Side-chain swaps in a minibinder against a bacterial acyl dehydratase

A tyrosine on a loop, just past a helix rich in nonpolar side chains, marks the site on a bacterial acyl dehydratase where a 64-residue minibinder is modelled. All structures and binding outcomes here are computed predictions, not measurements.

Target sequence: MTTATANREFRTGDALPGFTRSCDEIQLFLYNAVLYNAHRIHFDYPYATEVEGYPGLVVAGPLLGDWLHQCVEEWLDGDGDLERISYSNRGAAYVGDALHVGGEVTAVDEAAGTAALTLWVRNDAGDTLVPGEATVRLGAGGAP

Starting binder: MKKENFDKIIKDLESSGSPLYDVYKQIENVESYEELLEVISGMGDQDAKIAFMFWYVKMRVDEF

The two are predicted to dock like this:
């Protein structure tokens, strides 16, 4: 009842709240099993560290994309629709990393009722591991 | 992977009714690589990959 209004103002430069998250071995294993992704870097710790030289197990790129999607959906909170999202996996994330998921509004089209977003997954070193972008339609949201 | 985490994974697959649980059950009692190859030779390529992943991790629980 309380927060039914969808009358939020969106301005270029507004930051999405975002969140910080890490991937553990359980989530990584289940995620890759469902996707039939049996690359050894995702489950074989000696292989990932001793053969490939990674500091640990590598998080699946599509999982990070899902987190970008969640970041947008949580920000919208039912007050709009995600129309398009895209992203690139530019760097690796590892099990146990603190991964900072966020974004900001880069343009608002008041006539169309849409906003453009830039999105990211960054590590504690400040590297942007997954740059992304999205378009959202603003308005009542919650419509099926 | 800790054995308790692997057990949680398998329990979650069973309780959710995942077809991946059926793949796990085919290799659940396999204890050698030679035996594994015999079991997975009768699978489609995707199931064989996942069966190997399950088996490898199962055989190495608590090792890393």
């Amino acid at each position: 009842m309380t927060t039914a209004t969808a009358n939020r103002e969106f301005r270029t430069g507004d930051a999405l709240p975002g969140f910080t998250r890490s991937c553990d071995e359980i989530q990584l294993f289940l995620y890759n099993a469902v996707l039939y992704n049996a690359h050894r870097i995702h489950f074989d710790y000696p292989y990932a560290t001793e053969v490939e030289g990674y500091p640990g197990l590598v998080v699946a790129g599509p999982l990070l994309g899902d987190w970008l999607h969640q970041c947008v959906e949580e920000w919208l909170d039912g007050d709009g629709d995600l129309e398009r999202i895209s992203y690139s996996n530019r760097g690796a994330a590892y099990v146990g990393d603190a991964l900072h998921v966020g974004g900001e509004v880069t343009a608002v089209d008041e006539a169309a009722g849409t906003a453009a977003l830039t999105l990211w997954v960054r590590n504690d070193a400040g590297d942007t591991l997954v740059p992304g972008e999205a378009t959202v339609r603003l308005g009542a949201g919650g419509a099926p | 992977m800790k054995k308790e985490n692997f057990d949680k994974i398998i329990k979650d697959l069973e309780s959710s009714g995942s077809p991946l649980y059926d793949v796990y059950k085919q290799i659940e009692n396999v204890e050698s690589y030679e035996e594994l190859l015999e079991v997975i030779s009768g699978m489609g390529d995707q199931d064989a990959k996942i069966a190997f992943m399950f088996w490898y991790v199962k055989m190495r629980v608590d090792e890393f």

That tyrosine is Tyr36, and the target helix carries Glu25, Ile26, Phe29, Leu30 and Ala33. The binder meets this surface mainly with helices 1, 2 and 4, the last also reaching target Phe43 and Asp44. Each round is compared with the baseline, the best design so far, and only swaps that improve on it are carried forward.

In round 1, upon swapping isoleucine 9 to tryptophan and phenylalanine 64 to histidine, the complex is predicted to form less readily. Binder Ile9, in helix 1, nestles against target Ile26, Phe29 and Leu30, while the terminal Phe64 rests on target Tyr45 and Pro46. The variant cannot be placed reliably, so crowding by tryptophan is only one possible cause.

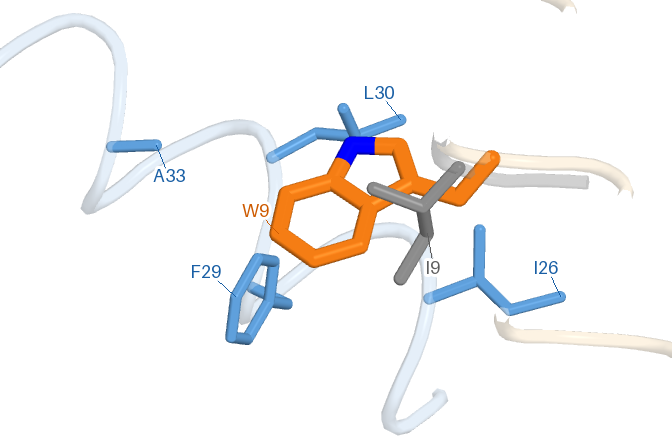
Isoleucine 9 (gray) to tryptophan (orange), laid onto the earlier design's pose, with target Ile26, Phe29, Leu30 and Ala33 in blue. Dashes in these pictures mark polar contacts in a single prediction; the text goes by what most predictions agree on, which may be fewer bonds.

Think of round 2, leucine 20 to alanine with phenylalanine 54 to asparagine, as a predicted downgrade to binding. Leu20 in binder helix 2 touches target Ala33, Val34 and Tyr36, and Phe54 in helix 4 touches target Phe29. No dependable pose emerges, though a polar amide is plausibly a poor partner for that ring.

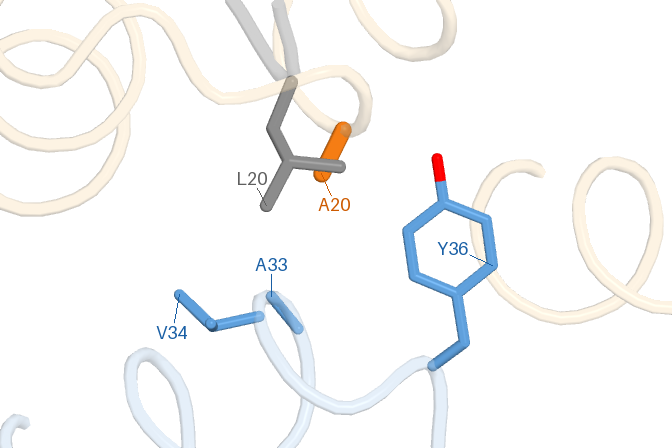
Leucine 20 to alanine, with target Ala33, Val34 and Tyr36.

Round 3 alters glutamine 46 to glutamate and phenylalanine 54 to leucine, and the binder's modelled grip stays as it was. Glu46 still lies against target Tyr36, and Leu54 against target Phe29, suggesting that position 54 need not be aromatic. Neither swap is retained.

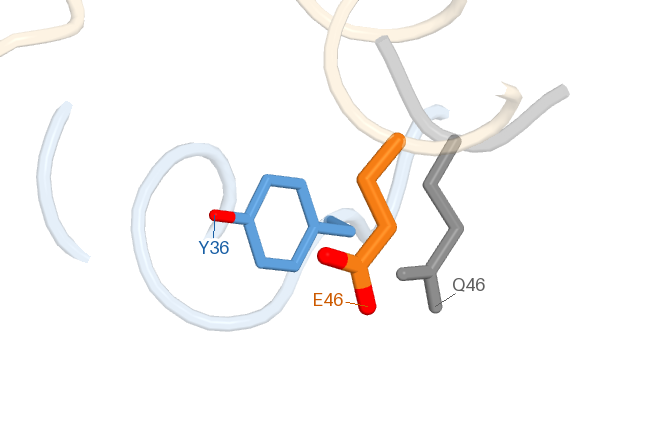
Glutamine 46 to glutamate, beside target Tyr36.

Round 4 swaps asparagine 5 to methionine and valine 57 to phenylalanine. The predicted outcome is a loss of affinity. In the baseline, Asn5 meets target Ile26, and Val57 in helix 4 fits against target Phe29 and Phe43. Another ring may be too bulky there, but the variant's placement is uncertain.

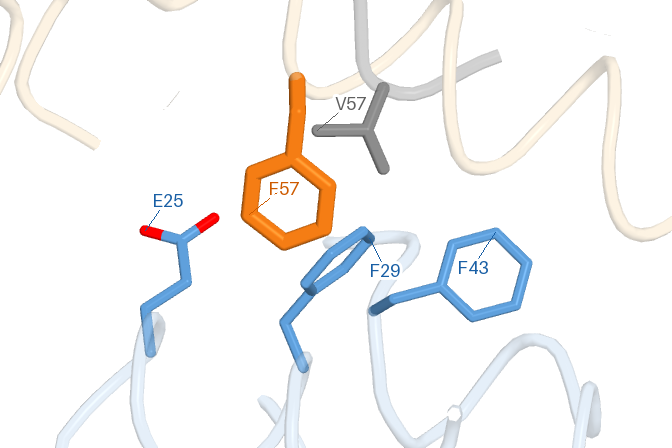
Valine 57 to phenylalanine, with target Glu25, Phe29 and Phe43.

With phenylalanine 52 to isoleucine and tyrosine 56 to arginine in round 5, the complex is expected to form as readily as before. Position 52 gives up a glancing contact with target Phe43. Arg56 keeps Phe43 but loses the tyrosine's hydrogen bond to target Asp44 and brings positive charge close to target Arg40. These contacts do not explain the neutral result.

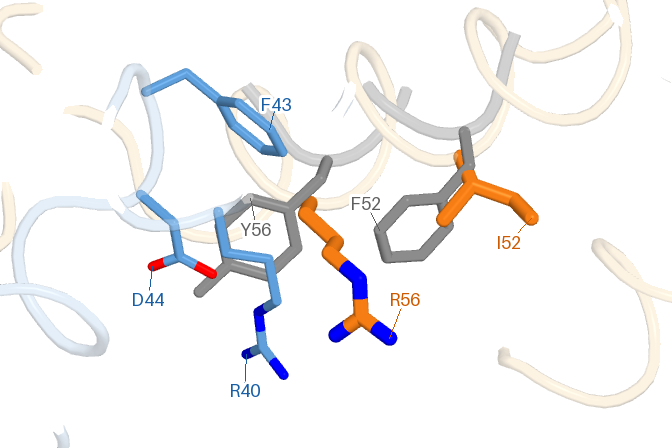
Tyrosine 56 to arginine and phenylalanine 52 to isoleucine, with target Arg40, Phe43 and Asp44.

Round 6, lysine 49 to glutamate with valine 57 to leucine, amounts to a computed downgrade to binding. Binder Lys49 only grazes target Tyr36 and Ala38, and the new contacts are unresolved. Enlarging residue 57 against the target's rings again accompanies a loss, although the charge reversal could also be responsible.

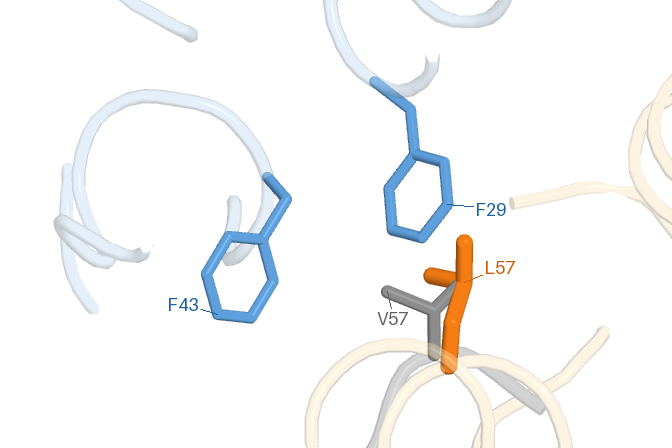
Valine 57 to leucine, with target Phe29 and Phe43.

Round 7 changes methionine 1 to tyrosine and lysine 49 to arginine, loosening the predicted grip. The binder's flexible Met1 lies on target Glu25 and Phe29, where a rigid ring may fit poorly. Arginine preserves the charge at 49, but without a trustworthy pose neither swap can be blamed alone.

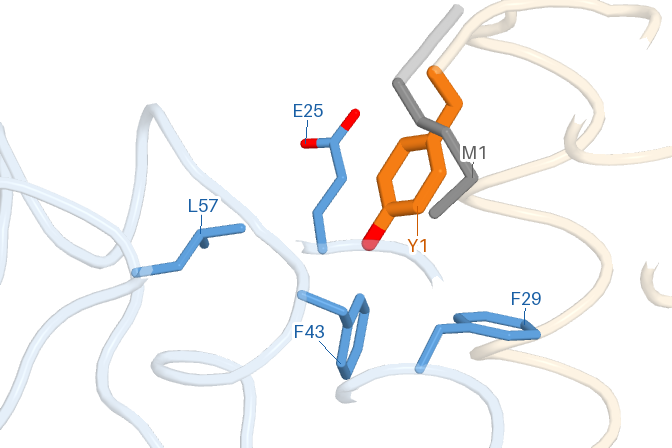
Methionine 1 to tyrosine, with target Glu25, Phe29 and Phe43.

For round 8, aspartate 47 to isoleucine with isoleucine 50 to methionine, the prediction is no change in affinity. In helix 4, Ile47 settles onto target Tyr36, and Met50 extends from Tyr36 to target Ala33, Asn37 and Ala38. Binder Leu20 meanwhile leaves target Val34, and the wider coverage brings no net benefit.

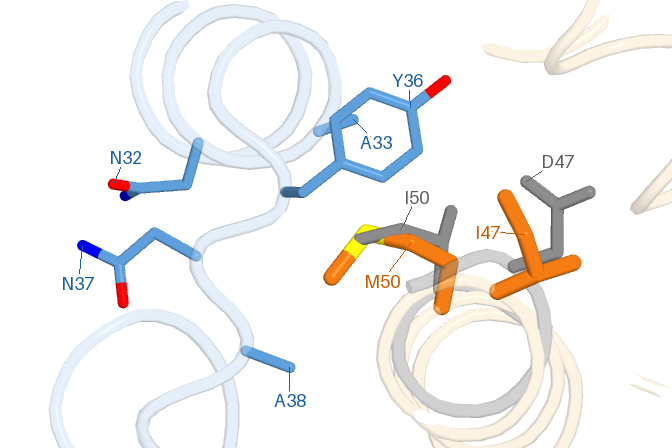
Isoleucine 50 to methionine and aspartate 47 to isoleucine, with target Ala33, Tyr36, Asn37 and Ala38.

Upon swapping isoleucine 9 to valine and aspartate 47 to glutamate in round 9, the modelled complex forms just as readily. Val9 still reaches target Ile26, Phe29 and Leu30, and Glu47 skims target Tyr36 as the aspartate does. Both swaps conserve the side chain's chemistry, which probably explains the tolerance.

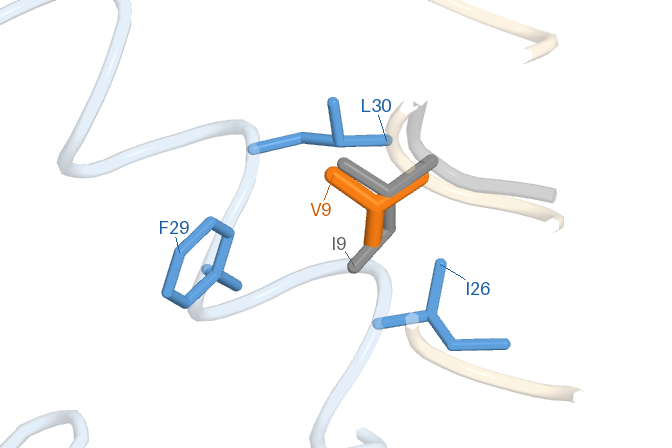
Isoleucine 9 to valine, with target Ile26, Phe29 and Leu30.

Think of round 10, phenylalanine 54 to methionine with phenylalanine 64 to tyrosine, as neutral for predicted binding. Met54 maintains nonpolar contact with target Phe29. Tyr64 stays on target Tyr45 and Pro46 and adds a hydrogen bond to target Glu25, perhaps worth little because water competes for both partners.

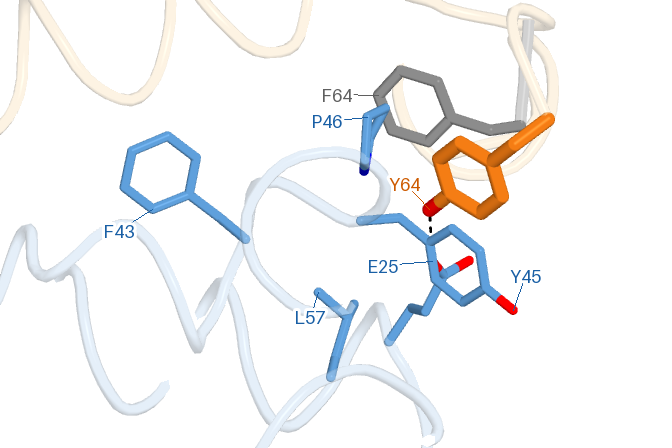
Phenylalanine 64 to tyrosine, with target Glu25, Tyr45 and Pro46.

Round 11 alters glutamine 46 to glutamate and phenylalanine 54 to valine, and the computed grip loosens. Whether their contacts with target Tyr36 and Phe29 survive is unclear. This variant differs from that of round 3 only by valine in place of leucine, so the short, branched valine may fail to reach Phe29 or may suit the helix less well.

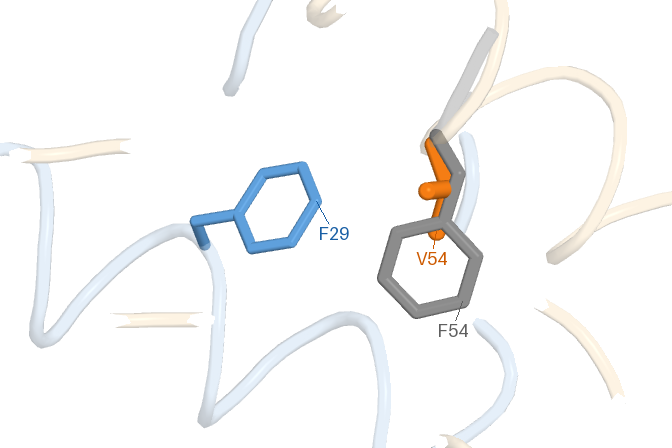
Phenylalanine 54 to valine, beside target Phe29.

Round 12 swaps leucine 20 to alanine alone, for a predicted gain of affinity. Ala20 keeps target Ala33 and releases Val34 and Tyr36. Binder Phe6 now meets target Phe29, Leu13 reaches target Ala33, and Asp47 hydrogen-bonds to target Tyr36, as though the smaller residue lets the helices seat better. This becomes the baseline, and it points to Asn54 as the liability in round 2.

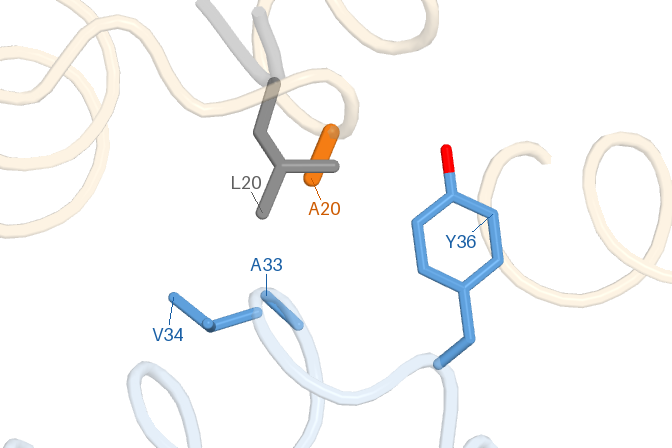
Leucine 20 to alanine, near target Ala33, Val34 and Tyr36.

With alanine 20 to glutamate and phenylalanine 64 to leucine in round 13, the complex is predicted to form less readily. No reliable arrangement results. A larger, charged residue beside target Ala33 could undo the improved seating, and leucine may cover target Tyr45 and Pro46 less well than a ring.

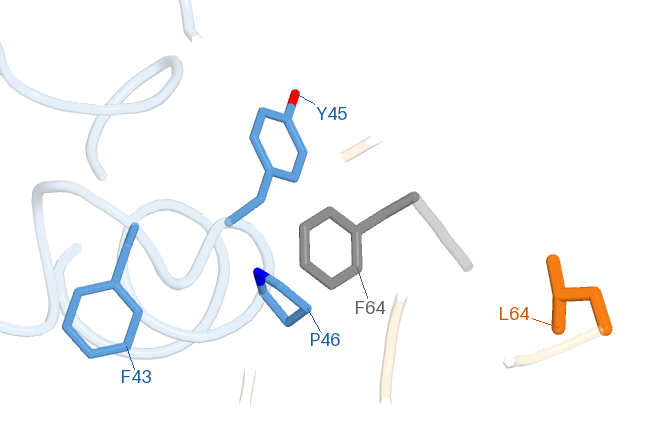
Phenylalanine 64 to leucine, laid onto the earlier design's pose, with target Phe43, Tyr45 and Pro46.

Round 14, asparagine 5 to aspartate with valine 57 to threonine, is an upgrade to modelled binding. Asp5 remains on target Ile26, Thr57 keeps target Phe29 but leaves Phe43, and binder Pro19 gains target Tyr36. Both swaps preserve size while adding polarity, and the contacts do not clearly explain the gain. Both enter the baseline.

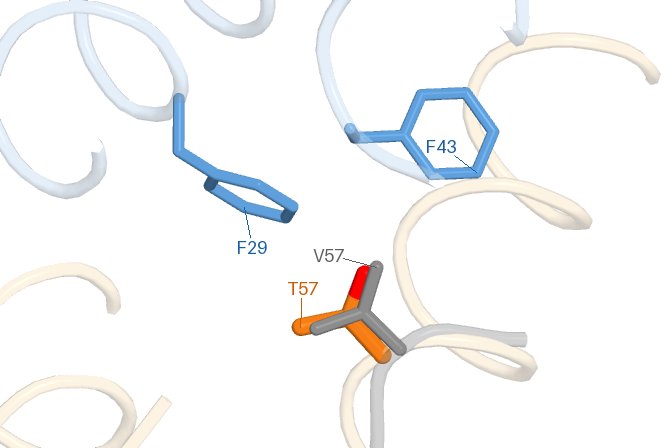
Valine 57 to threonine, with target Phe29 and Phe43.

Round 15 changes isoleucine 50 to methionine and glutamate 63 to lysine, tightening the predicted grip greatly. Met50 adds target Ala33 to the isoleucine's Tyr36 and Ala38. Residue 63 makes no lasting contact in either form, yet target Glu25 gains a salt bridge with binder Arg60 and a backbone hydrogen bond with Met1. Binder Ala20 also reaches Tyr36. Reversing the charge at 63 may ease the approach to Glu25, but the swaps' contributions cannot be separated. Both are carried forward.

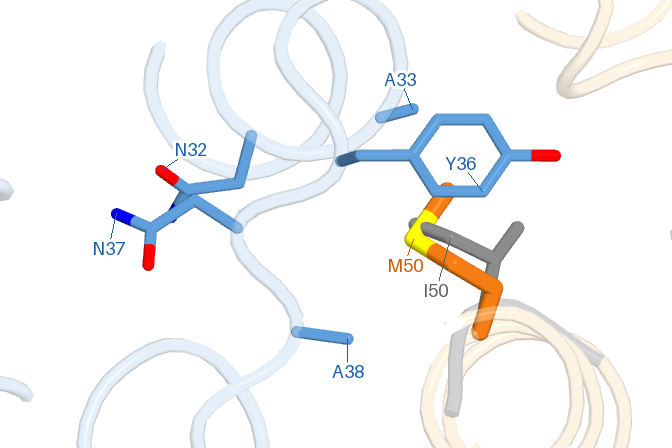
Isoleucine 50 to methionine, with target Ala33, Tyr36 and Ala38.

Round 16 swaps methionine 1 to leucine and arginine 60 to phenylalanine. The predicted outcome is a large loss of affinity. Leu1 retains the backbone hydrogen bond and the packing against target Glu25, Ile26 and Phe29, whereas Phe60 finds no stable partner. Losing the salt bridge is a plausible cause, though leucine may contribute.

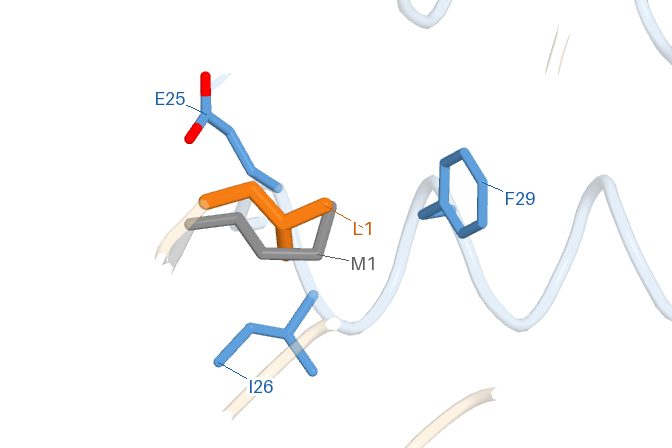
Methionine 1 to leucine, with target Glu25, Ile26 and Phe29.

Upon swapping methionine 1 to valine alone in round 17, the modelled complex forms far less readily. Val1 keeps its backbone bond to target Glu25 but no longer reaches Ile26 or Phe29, and binder Arg60 loses its salt bridge. Methionine's length thus appears to hold this end of the interface together.

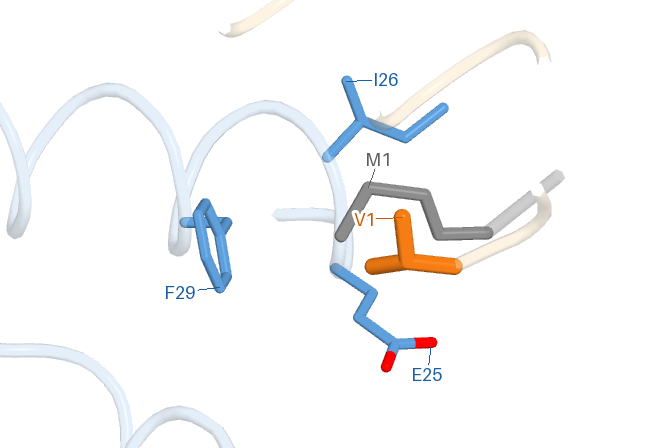
Methionine 1 to valine, with target Glu25, Ile26 and Phe29.

Think of round 18, leucine 37 to aspartate with phenylalanine 54 to leucine, as a predicted upgrade to binding. Binder residue 37, in helix 3, stays off the interface, while Leu54 keeps target Phe29 and yields Ala33. Binder Ala20 shifts from target Tyr36 to Ala33, Met53 gains target Asn32, and Met50 leaves target Ala38. This repacking may help, but Leu54 is also part of the neutral pair in round 3, so the cause remains open. Both swaps join the baseline.

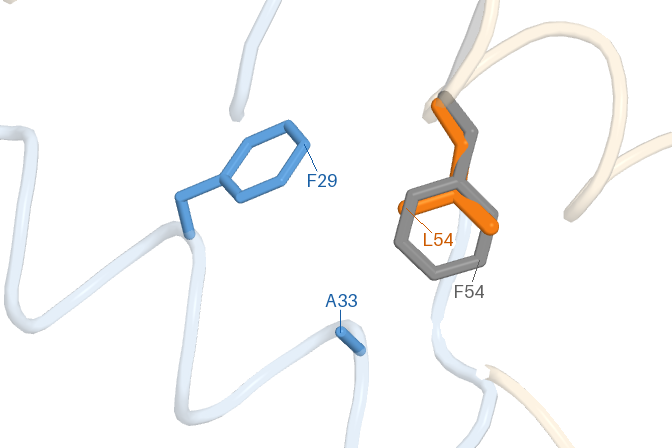
Phenylalanine 54 to leucine, with target Phe29 and Ala33.

Round 19 alters isoleucine 9 to valine and arginine 60 to glutamine, leaving the computed grip about as it was. Val9 holds target Phe29 and Leu30 but loses Ile26. In this baseline Arg60 merely brushes target Pro46, which may be why a glutamine with no persistent contact is tolerated. Neither swap is kept.

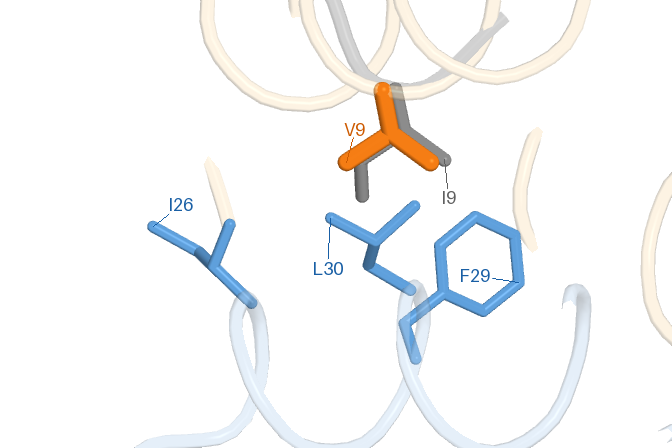
Isoleucine 9 to valine, near target Ile26, Phe29 and Leu30.

The best design overall comes from round 18 and carries Asp5, Ala20, Asp37, Met50, Leu54, Thr57 and Lys63. It is predicted to bind far better than the start, with a confidently modelled interface.

Final binder: MKKEDFDKIIKDLESSGSPAYDVYKQIENVESYEELDEVISGMGDQDAKMAFMLWYTKMRVDKF

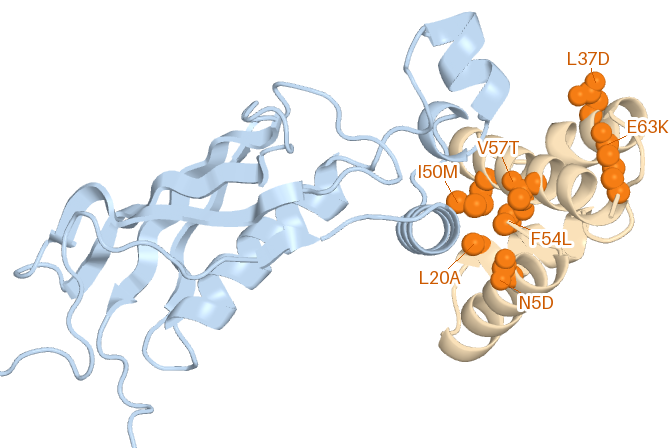
The final complex, with the target pale blue, the binder pale orange and side chains that differ from the start as orange spheres.

The predictions favor a nonpolar face over target Ile26, Phe29, Leu30 and Ala33, built from binder Met1, Phe6, Ile9, Leu13, Met50, Met53 and Leu54. Position 1 benefits from methionine's reach, position 9 accepts isoleucine or valine, and position 54 takes leucine, methionine or phenylalanine. Small residues suit positions 20 and 57, here alanine and threonine. Around this core, binder Pro19, Gln46 and Met50 flank target Tyr36 while Asp47 hydrogen-bonds to it, and the binder's aromatic Phe52 and Tyr56 cover target Phe43, with Tyr56 hydrogen-bonding to target Asp44. Positive charge near the end of helix 4 may help beside target Glu25, although Arg60 is not always needed.

The predictions disfavor valine at position 1 and valine or asparagine at 54. Less certainly, because the evidence comes from paired swaps, they also disfavor rings at 1, 9 and 60, glutamate at 20, and larger side chains at 57.